# Minibinder design against ribonuclease P protein

The target is the ribonuclease P protein component from a Xanthomonadales bacterium.

Target sequence: MKFPRKVRLTRQTQFRDVFAKASVSRDRCFRVLGRSNQLDHSRLGLAVSKRNCRLASDRNRIKRVIRESFRHHQAVLSEKGGLDVVVLPAAASATMCNRELAASLAAHWENLSAKSRHQPEHKSRKDR

Starting binder sequence: QSYLEIFEKAVRRVFKDDPEEYELYESMGDVLEDMGLYSAEDIMEFMKGLHEDLKRAFVELLQ

A model of the two together, with the target as the first chain:
Amino acid sequence: MKFPRKVRLTRQTQFRDVFAKASVSRDRCFRVLGRSNQLDHSRLGLAVSKRNCRLASDRNRIKRVIRESFRHHQAVLSEKGGLDVVVLPAAASATMCNRELAASLAAHWENLSAKSRHQPEHKSRKDR
Amino acid sequence: QSYLEIFEKAVRRVFKDDPEEYELYESMGDVLEDMGLYSAEDIMEFMKGLHEDLKRAFVELLQ
């Protein structure tokens, strides 16, 4: 299964928790939020706004590009512990080609991985 | 109007002078819509513990 339930954010509390305390990576195409999840794998949530992307075909294309990029980068995102990631496309994403979207996402995954590196199961950083 | 529209009004009211926070909380509306969280109760539960001024503004606009 190319996007199984275990790698998806599906509950509102999961999304809320990311919004509450995320590292942010942003460019003109995407805002990408990442938060450590204490699992050995990363999970993806996404929402493509109708006001930012009016055409359903464009929304579906953008969702496909995001999911595919996430799947290919799961190892990098999870290298030092899993991340819960929410991808929020901006209006400009609708006018970008798939290659440009993929390049933007790849940079975001690297940026979030660099910002969020820490050990699974470790608590507060103050005693480590 | 729908409760998501009321939420959007609250976001505009609270973050009118903060475009980065406005964009972030507007995007929260996208998540609410995508998840089918349309009732005032669902929206209030989603906001719990996130931003007190936004929650307060939403409640005021429900009246």

All structures and effects on binding described here are computed predictions, not measurements.

## Helices 2 and 3 against the target's loop and helix

The first candidate carries the binder mutations D34A/L62V and is predicted to bind better, becoming the current lead. A34 rests on target A47 as the aspartate did, while position 62 has no lasting target contact in either form. Binder D30 gains a salt bridge to target R31 and a hydrogen bond to target N52, and binder E33 settles against target S49. Removing a charge beside a nonpolar residue plausibly helps, though neither mutation is tested alone.

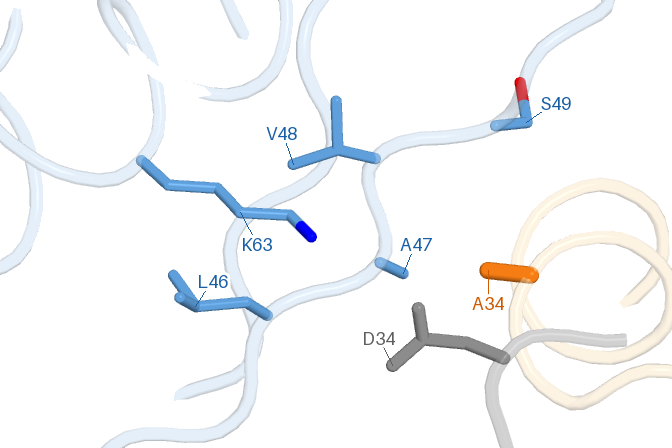
D34A near target A47, V48 and S49, with the old side chain gray, the new one orange and target residues blue. Only one of the repeated predictions is pictured each time, with dashes for its possible hydrogen bonds; the text goes by what most predictions agree on, which may be fewer bonds.

With E33S/L50V, computed binding goes down, and the lead is unchanged. Serine only grazes target S49, giving up the glutamate's salt bridge and backbone hydrogen bond to target R51. V50 keeps target R16 but trades A20 for F19. Serine may be too short for the loop, although either mutation could be responsible.

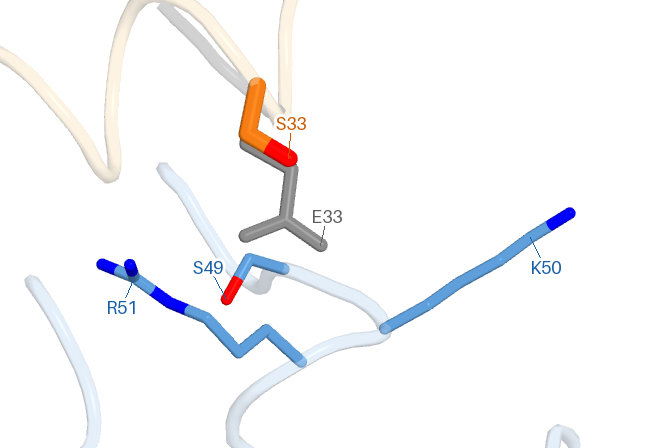
E33S beside target S49, K50 and R51.

F46N is predicted to weaken binding greatly and is dropped. From helix 3, the phenylalanine lies across target Q12, F15, R16 and F19, whereas asparagine reaches only Q12. A small polar amide apparently cannot replace the ring's broad nonpolar surface, and a new salt bridge from binder E21 to target R128 does not compensate.

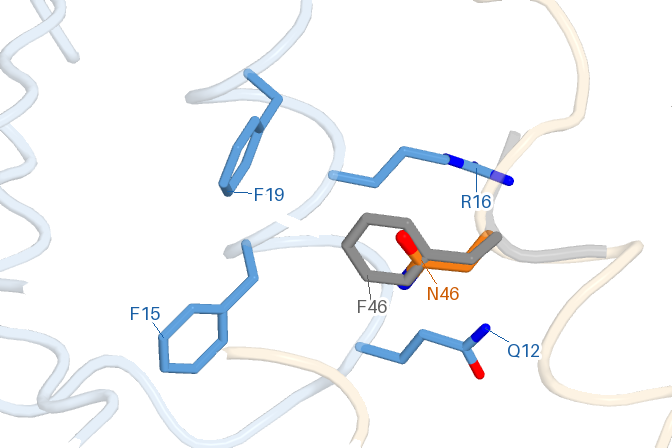
F46N among target Q12, F15, R16 and F19.

E26D/L50K is expected to hurt and is set aside. D26 preserves the salt bridge to target R31, but K50 touches only target A20, losing the leucine's contact with R16. Binder E33 also loses its hydrogen bond to the target R51 backbone. Repulsion between the lysine and target R16 is one possible cause.

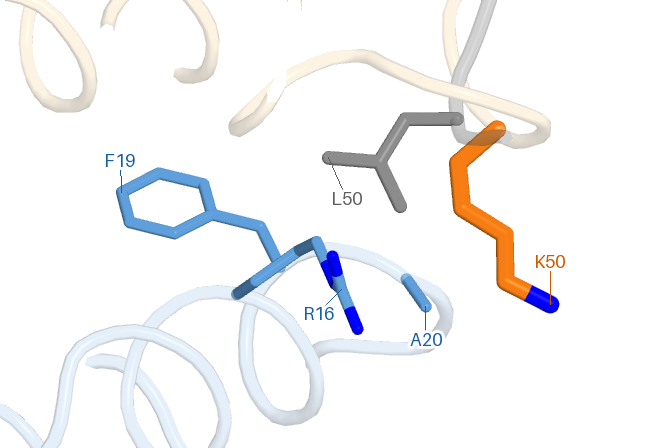
L50K near target R16, F19 and A20.

The modelled interaction gets weaker with L24Y/E33Q, so neither is kept. Y24 retains the leucine's contacts with target F19 and L33, adds V24 and H122, and hydrogen bonds to the F19 backbone. Q33 bonds to the target backbone at K50 and R51 but, being neutral, forfeits the R51 salt bridge. Binder E26 and D30 lose their bridges to target R31 too, so lost charge pairing may outweigh the added packing.

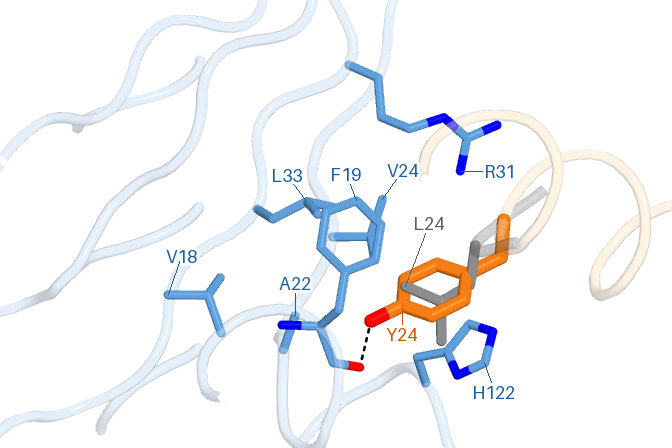
L24Y with target F19, V24, R31, L33 and H122.

E8D/E33D is predicted to strengthen binding, and this candidate becomes the current lead. On helix 1, D8 maintains the salt bridge to target R51. D33 loses its own bridge to R51 but now hydrogen bonds to the target backbone at K50 as well as R51, and binder A34 gains contact with target S49. The shorter acids may fit this loop more snugly, though their contributions cannot be separated.

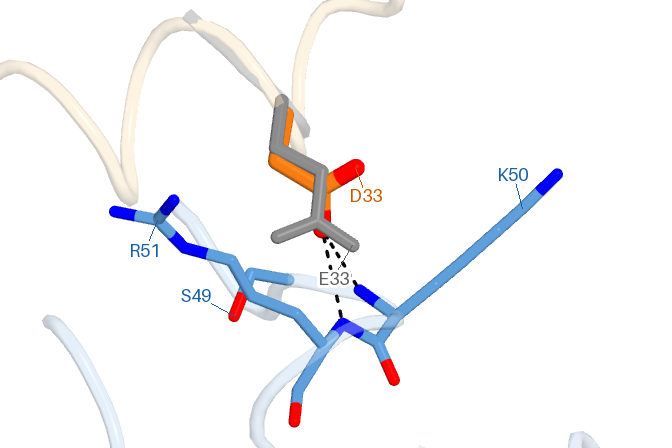
E33D alongside target S49, K50 and R51.

## Around target F19 and the neighboring strands

Computed binding goes down sharply with M28W/F46E, which is discarded. W28 extends the methionine's contact with target F19 to F15 and R16, but E46 holds only Q12, and binder L50 leaves target A20. As with F46N, a polar side chain seems a poor match for this patch, even with another aromatic ring supplied nearby.

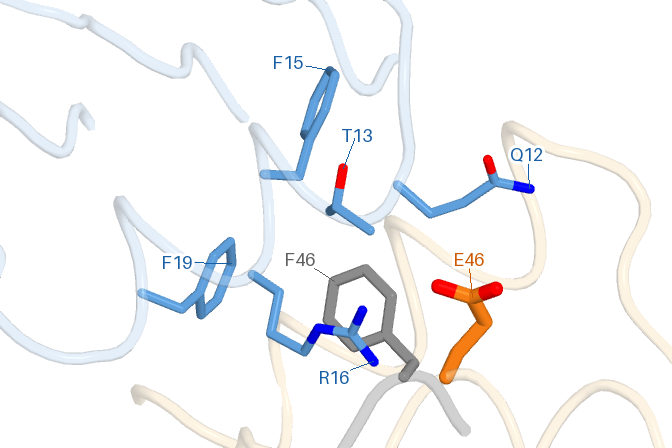
F46E facing target Q12, F15, R16 and F19.

The F46L/K48S candidate is predicted to bind worse and is not adopted. Position 48 only brushes target R16, whether lysine or serine. L46 keeps target Q12 and R16 but misses F15 and F19, suggesting that this position needs the ring's reach and shape as well as its hydrophobicity.

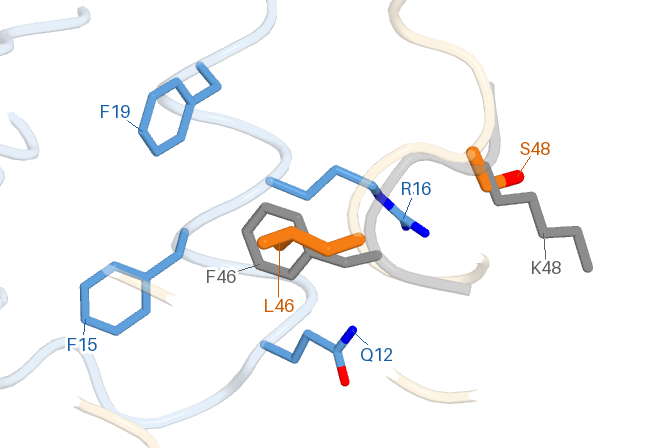
F46L/K48S with target Q12, F15, R16 and F19.

L24H is expected to help and joins the current lead. Histidine stays against target F19, releases target L33 and adds a hydrogen bond to the F19 backbone. Binder E23 takes over from E26 in pairing with target R31. Tyrosine makes a similar backbone bond in a candidate predicted to be weaker, so the advantage may lie in making it with a compact ring.

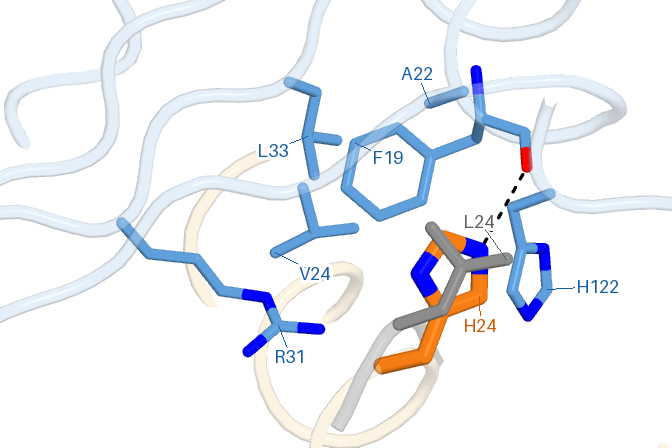
L24H near target F19, R31 and L33.

E23A/G36E leaves computed binding about level, and the lead stays as it is. A23 gives up salt bridges to target R26 and R31. In the loop after helix 2, E36 forms one with target K50, where glycine had no stable contact. The loss and gain may cancel.

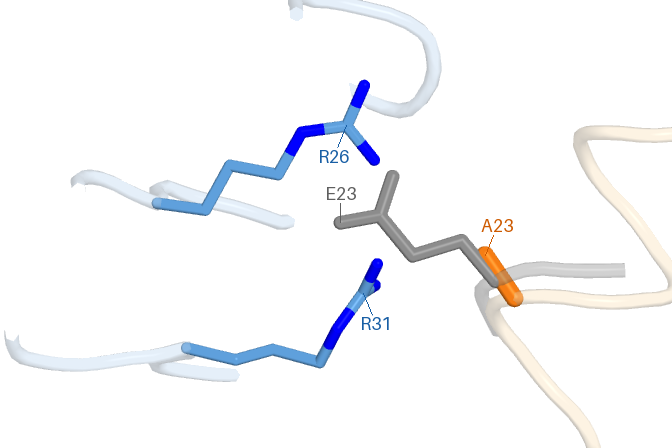
E23A opposite target R26 and R31.

## Helix 2 and its adjoining loop over the target's helix

V31T/M35F makes little difference to the modelled interaction and is not retained. T31 keeps target F19 and A47 but loses the valine's contacts with F15 and L88. F35 covers target Q12 and F15 just as methionine does. Both mutations appear tolerable, unless opposing effects mask each other.

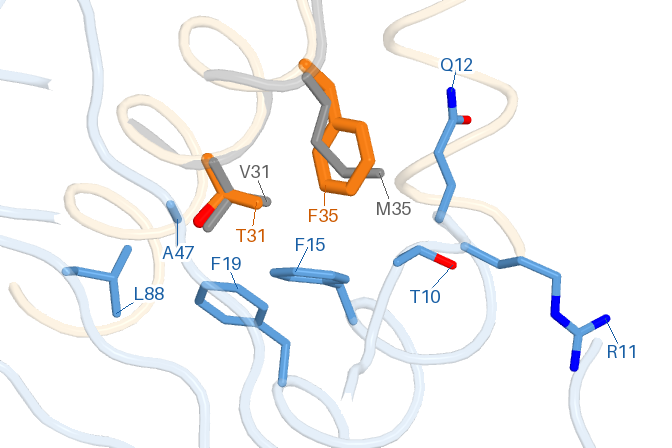
V31T/M35F among target Q12, F15, F19, A47 and L88.

L37I is expected neither to help nor to hurt, so leucine stays. Both side chains lean on target Q12 from the binder's loop, and the position of the branch seems unimportant to this contact.

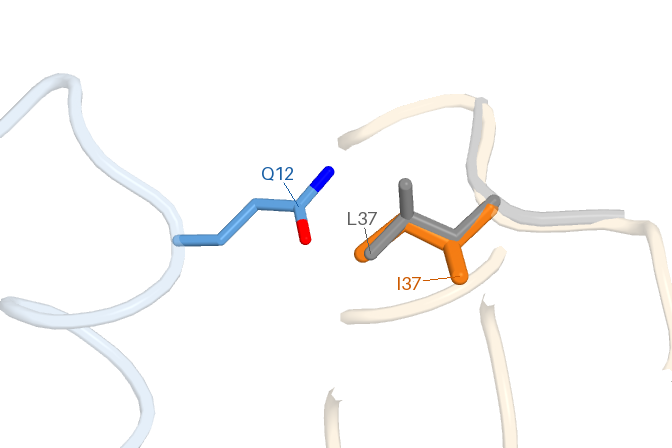
L37I next to target Q12.

With H24F/G29N, the modelled interaction gets much weaker, and the lead stands. F24 contacts target F19, V24 and L33 but cannot make the histidine's hydrogen bond. N29 presses on target R51, which glycine hardly reached, while binder D33 loses its packing and hydrogen bond to that arginine. The missing bond at position 24, the disturbed loop contacts, or both could explain the drop.

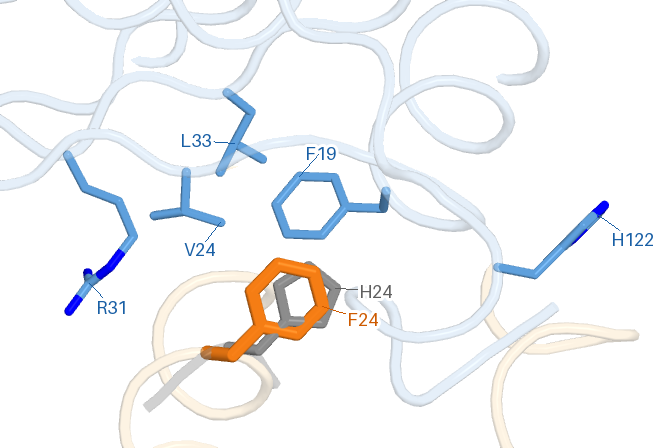
H24F surrounded by target F19, V24, R31 and L33.

M35L is predicted to weaken binding severely and is left behind. Methionine lies against target Q12 and F15, but the leucine variant cannot be placed reliably, so contacts do not explain the result. Given that phenylalanine is tolerated alongside V31T, shape may matter more here than hydrophobicity alone.

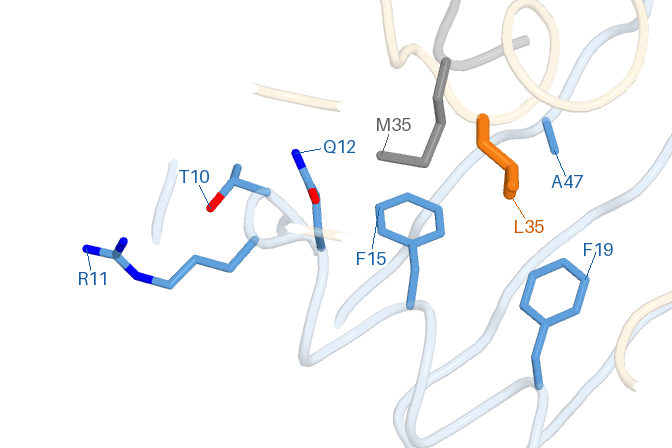
M35L in the vicinity of target Q12 and F15.

The M28E/M35W candidate is predicted to bind far worse and goes no further. E28 still touches target F19, now putting a charge against the ring. W35 spreads beyond target Q12 and F15 to T10 and R11, while binder F46 loses target F15 and binder V31 loses target L88. Partial burial of the acid and crowding by tryptophan are both plausible causes.

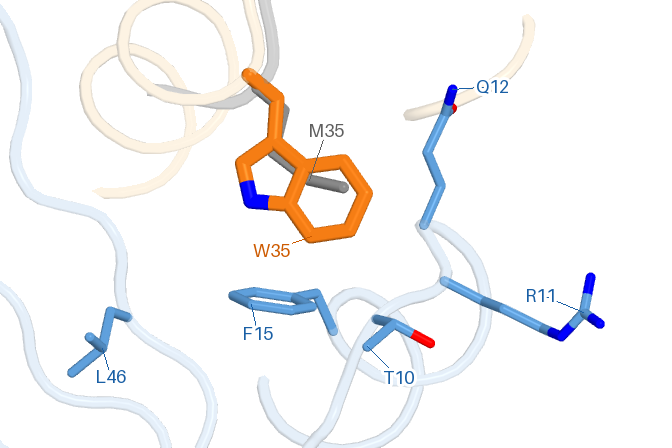
M35W against target T10, R11, Q12 and F15.

Computed binding goes up with V31A/G36E, making this candidate the current lead. A31 keeps only target F19, shedding F15, A47 and L88, and E36 again pairs with target K50. Binder A34 gains contact with target V48, and binder F46 is newly counted against target F19 relative to the preceding lead. A smaller residue may let its neighbors settle while the salt bridge adds attraction, but neither mutation is isolated.

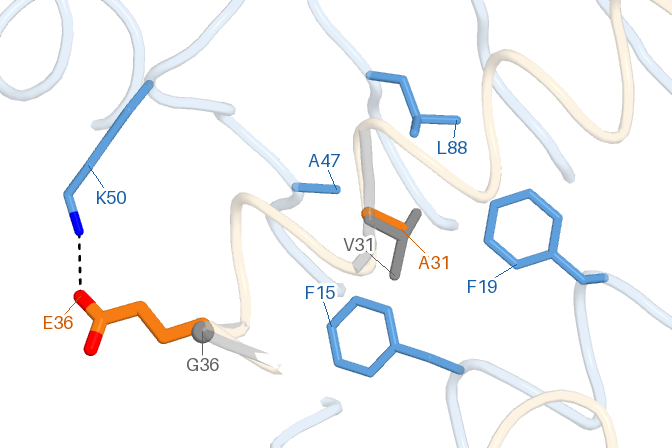
V31A/G36E with target F15, F19, A47, K50 and L88.

## Binder loops beside target R16 and K50

K48Q has essentially no predicted effect on binding and is not carried forward. Lysine and glutamine both only skim target R16, probably too lightly for the loss of positive charge to matter.

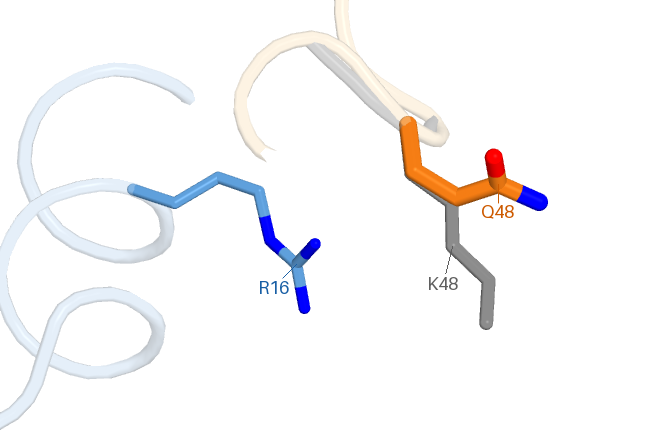
K48Q beside target R16.

After E36D, the modelled interaction is about as strong as before, and the lead keeps glutamate. Either acid forms the salt bridge to target K50, suggesting that the flexible lysine accommodates both lengths.

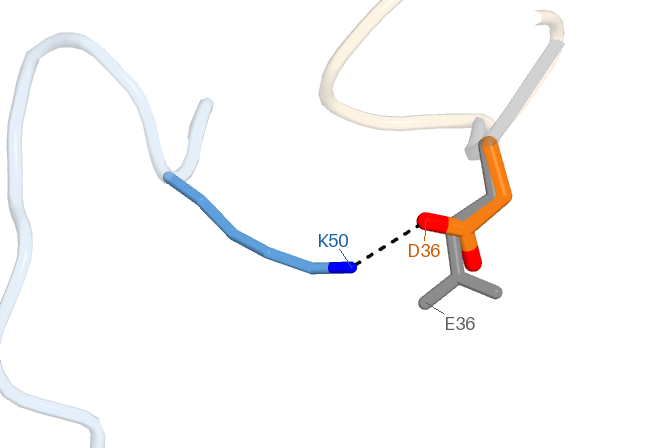
E36D opposite target K50.

The Y38L candidate is predicted to bind about equally well, so tyrosine remains. Y38 makes only glancing contact with target K50, and leucine has no persistent partner, consistent with a position on the rim of the interface.

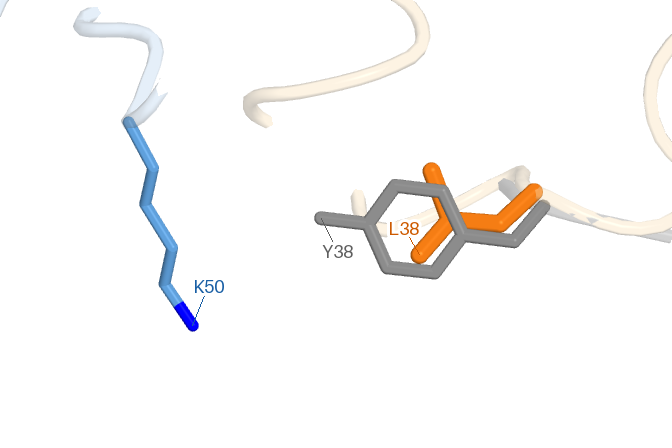
Y38L near target K50.

## The interface as a whole

The best design combines E8D/L24H/V31A/E33D/D34A/G36E/L62V. It is predicted to bind far better than the starting binder, and its interface is modelled with confidence.

Final binder sequence: QSYLEIFDKAVRRVFKDDPEEYEHYESMGDALDAMELYSAEDIMEFMKGLHEDLKRAFVELVQ

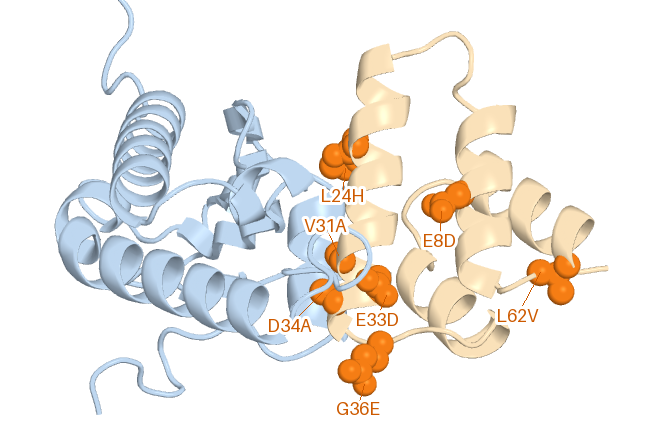
The final complex, with the target pale blue, the binder pale orange and side chains that differ from the start as orange spheres.

The predictions favor nonpolar cover over the target helix bearing Q12, F15, R16 and F19. Binder F46 and M35 have the clearest support from single mutations, with M28, L37 and L50 filling in around them. Position 46 does best with its aromatic ring, and position 35 with methionine or possibly phenylalanine. Histidine is preferred at binder position 24, where it bonds to the target F19 backbone. Alanine suits binder positions 31 and 34, although that evidence comes from paired mutations.

Around this core, the predictions favor acids facing the target's basic residues. Binder D8 and D30 pair with target R51, binder E23 with target R26 and R31, an acid at binder position 36 with target K50, and binder E45 with target R16. Binder D33 holds the backbone of the target loop at K50 and R51.

The predictions argue most clearly against a polar residue at binder position 46 and leucine at 35. Paired mutations also suggest caution with leucine at 46, bulkier rings at 24, neutral residues at 33, tryptophan at 35, and replacing binder M28, G29 or L50. Binder positions 37, 38 and 48 show little predicted response to the mutations tried.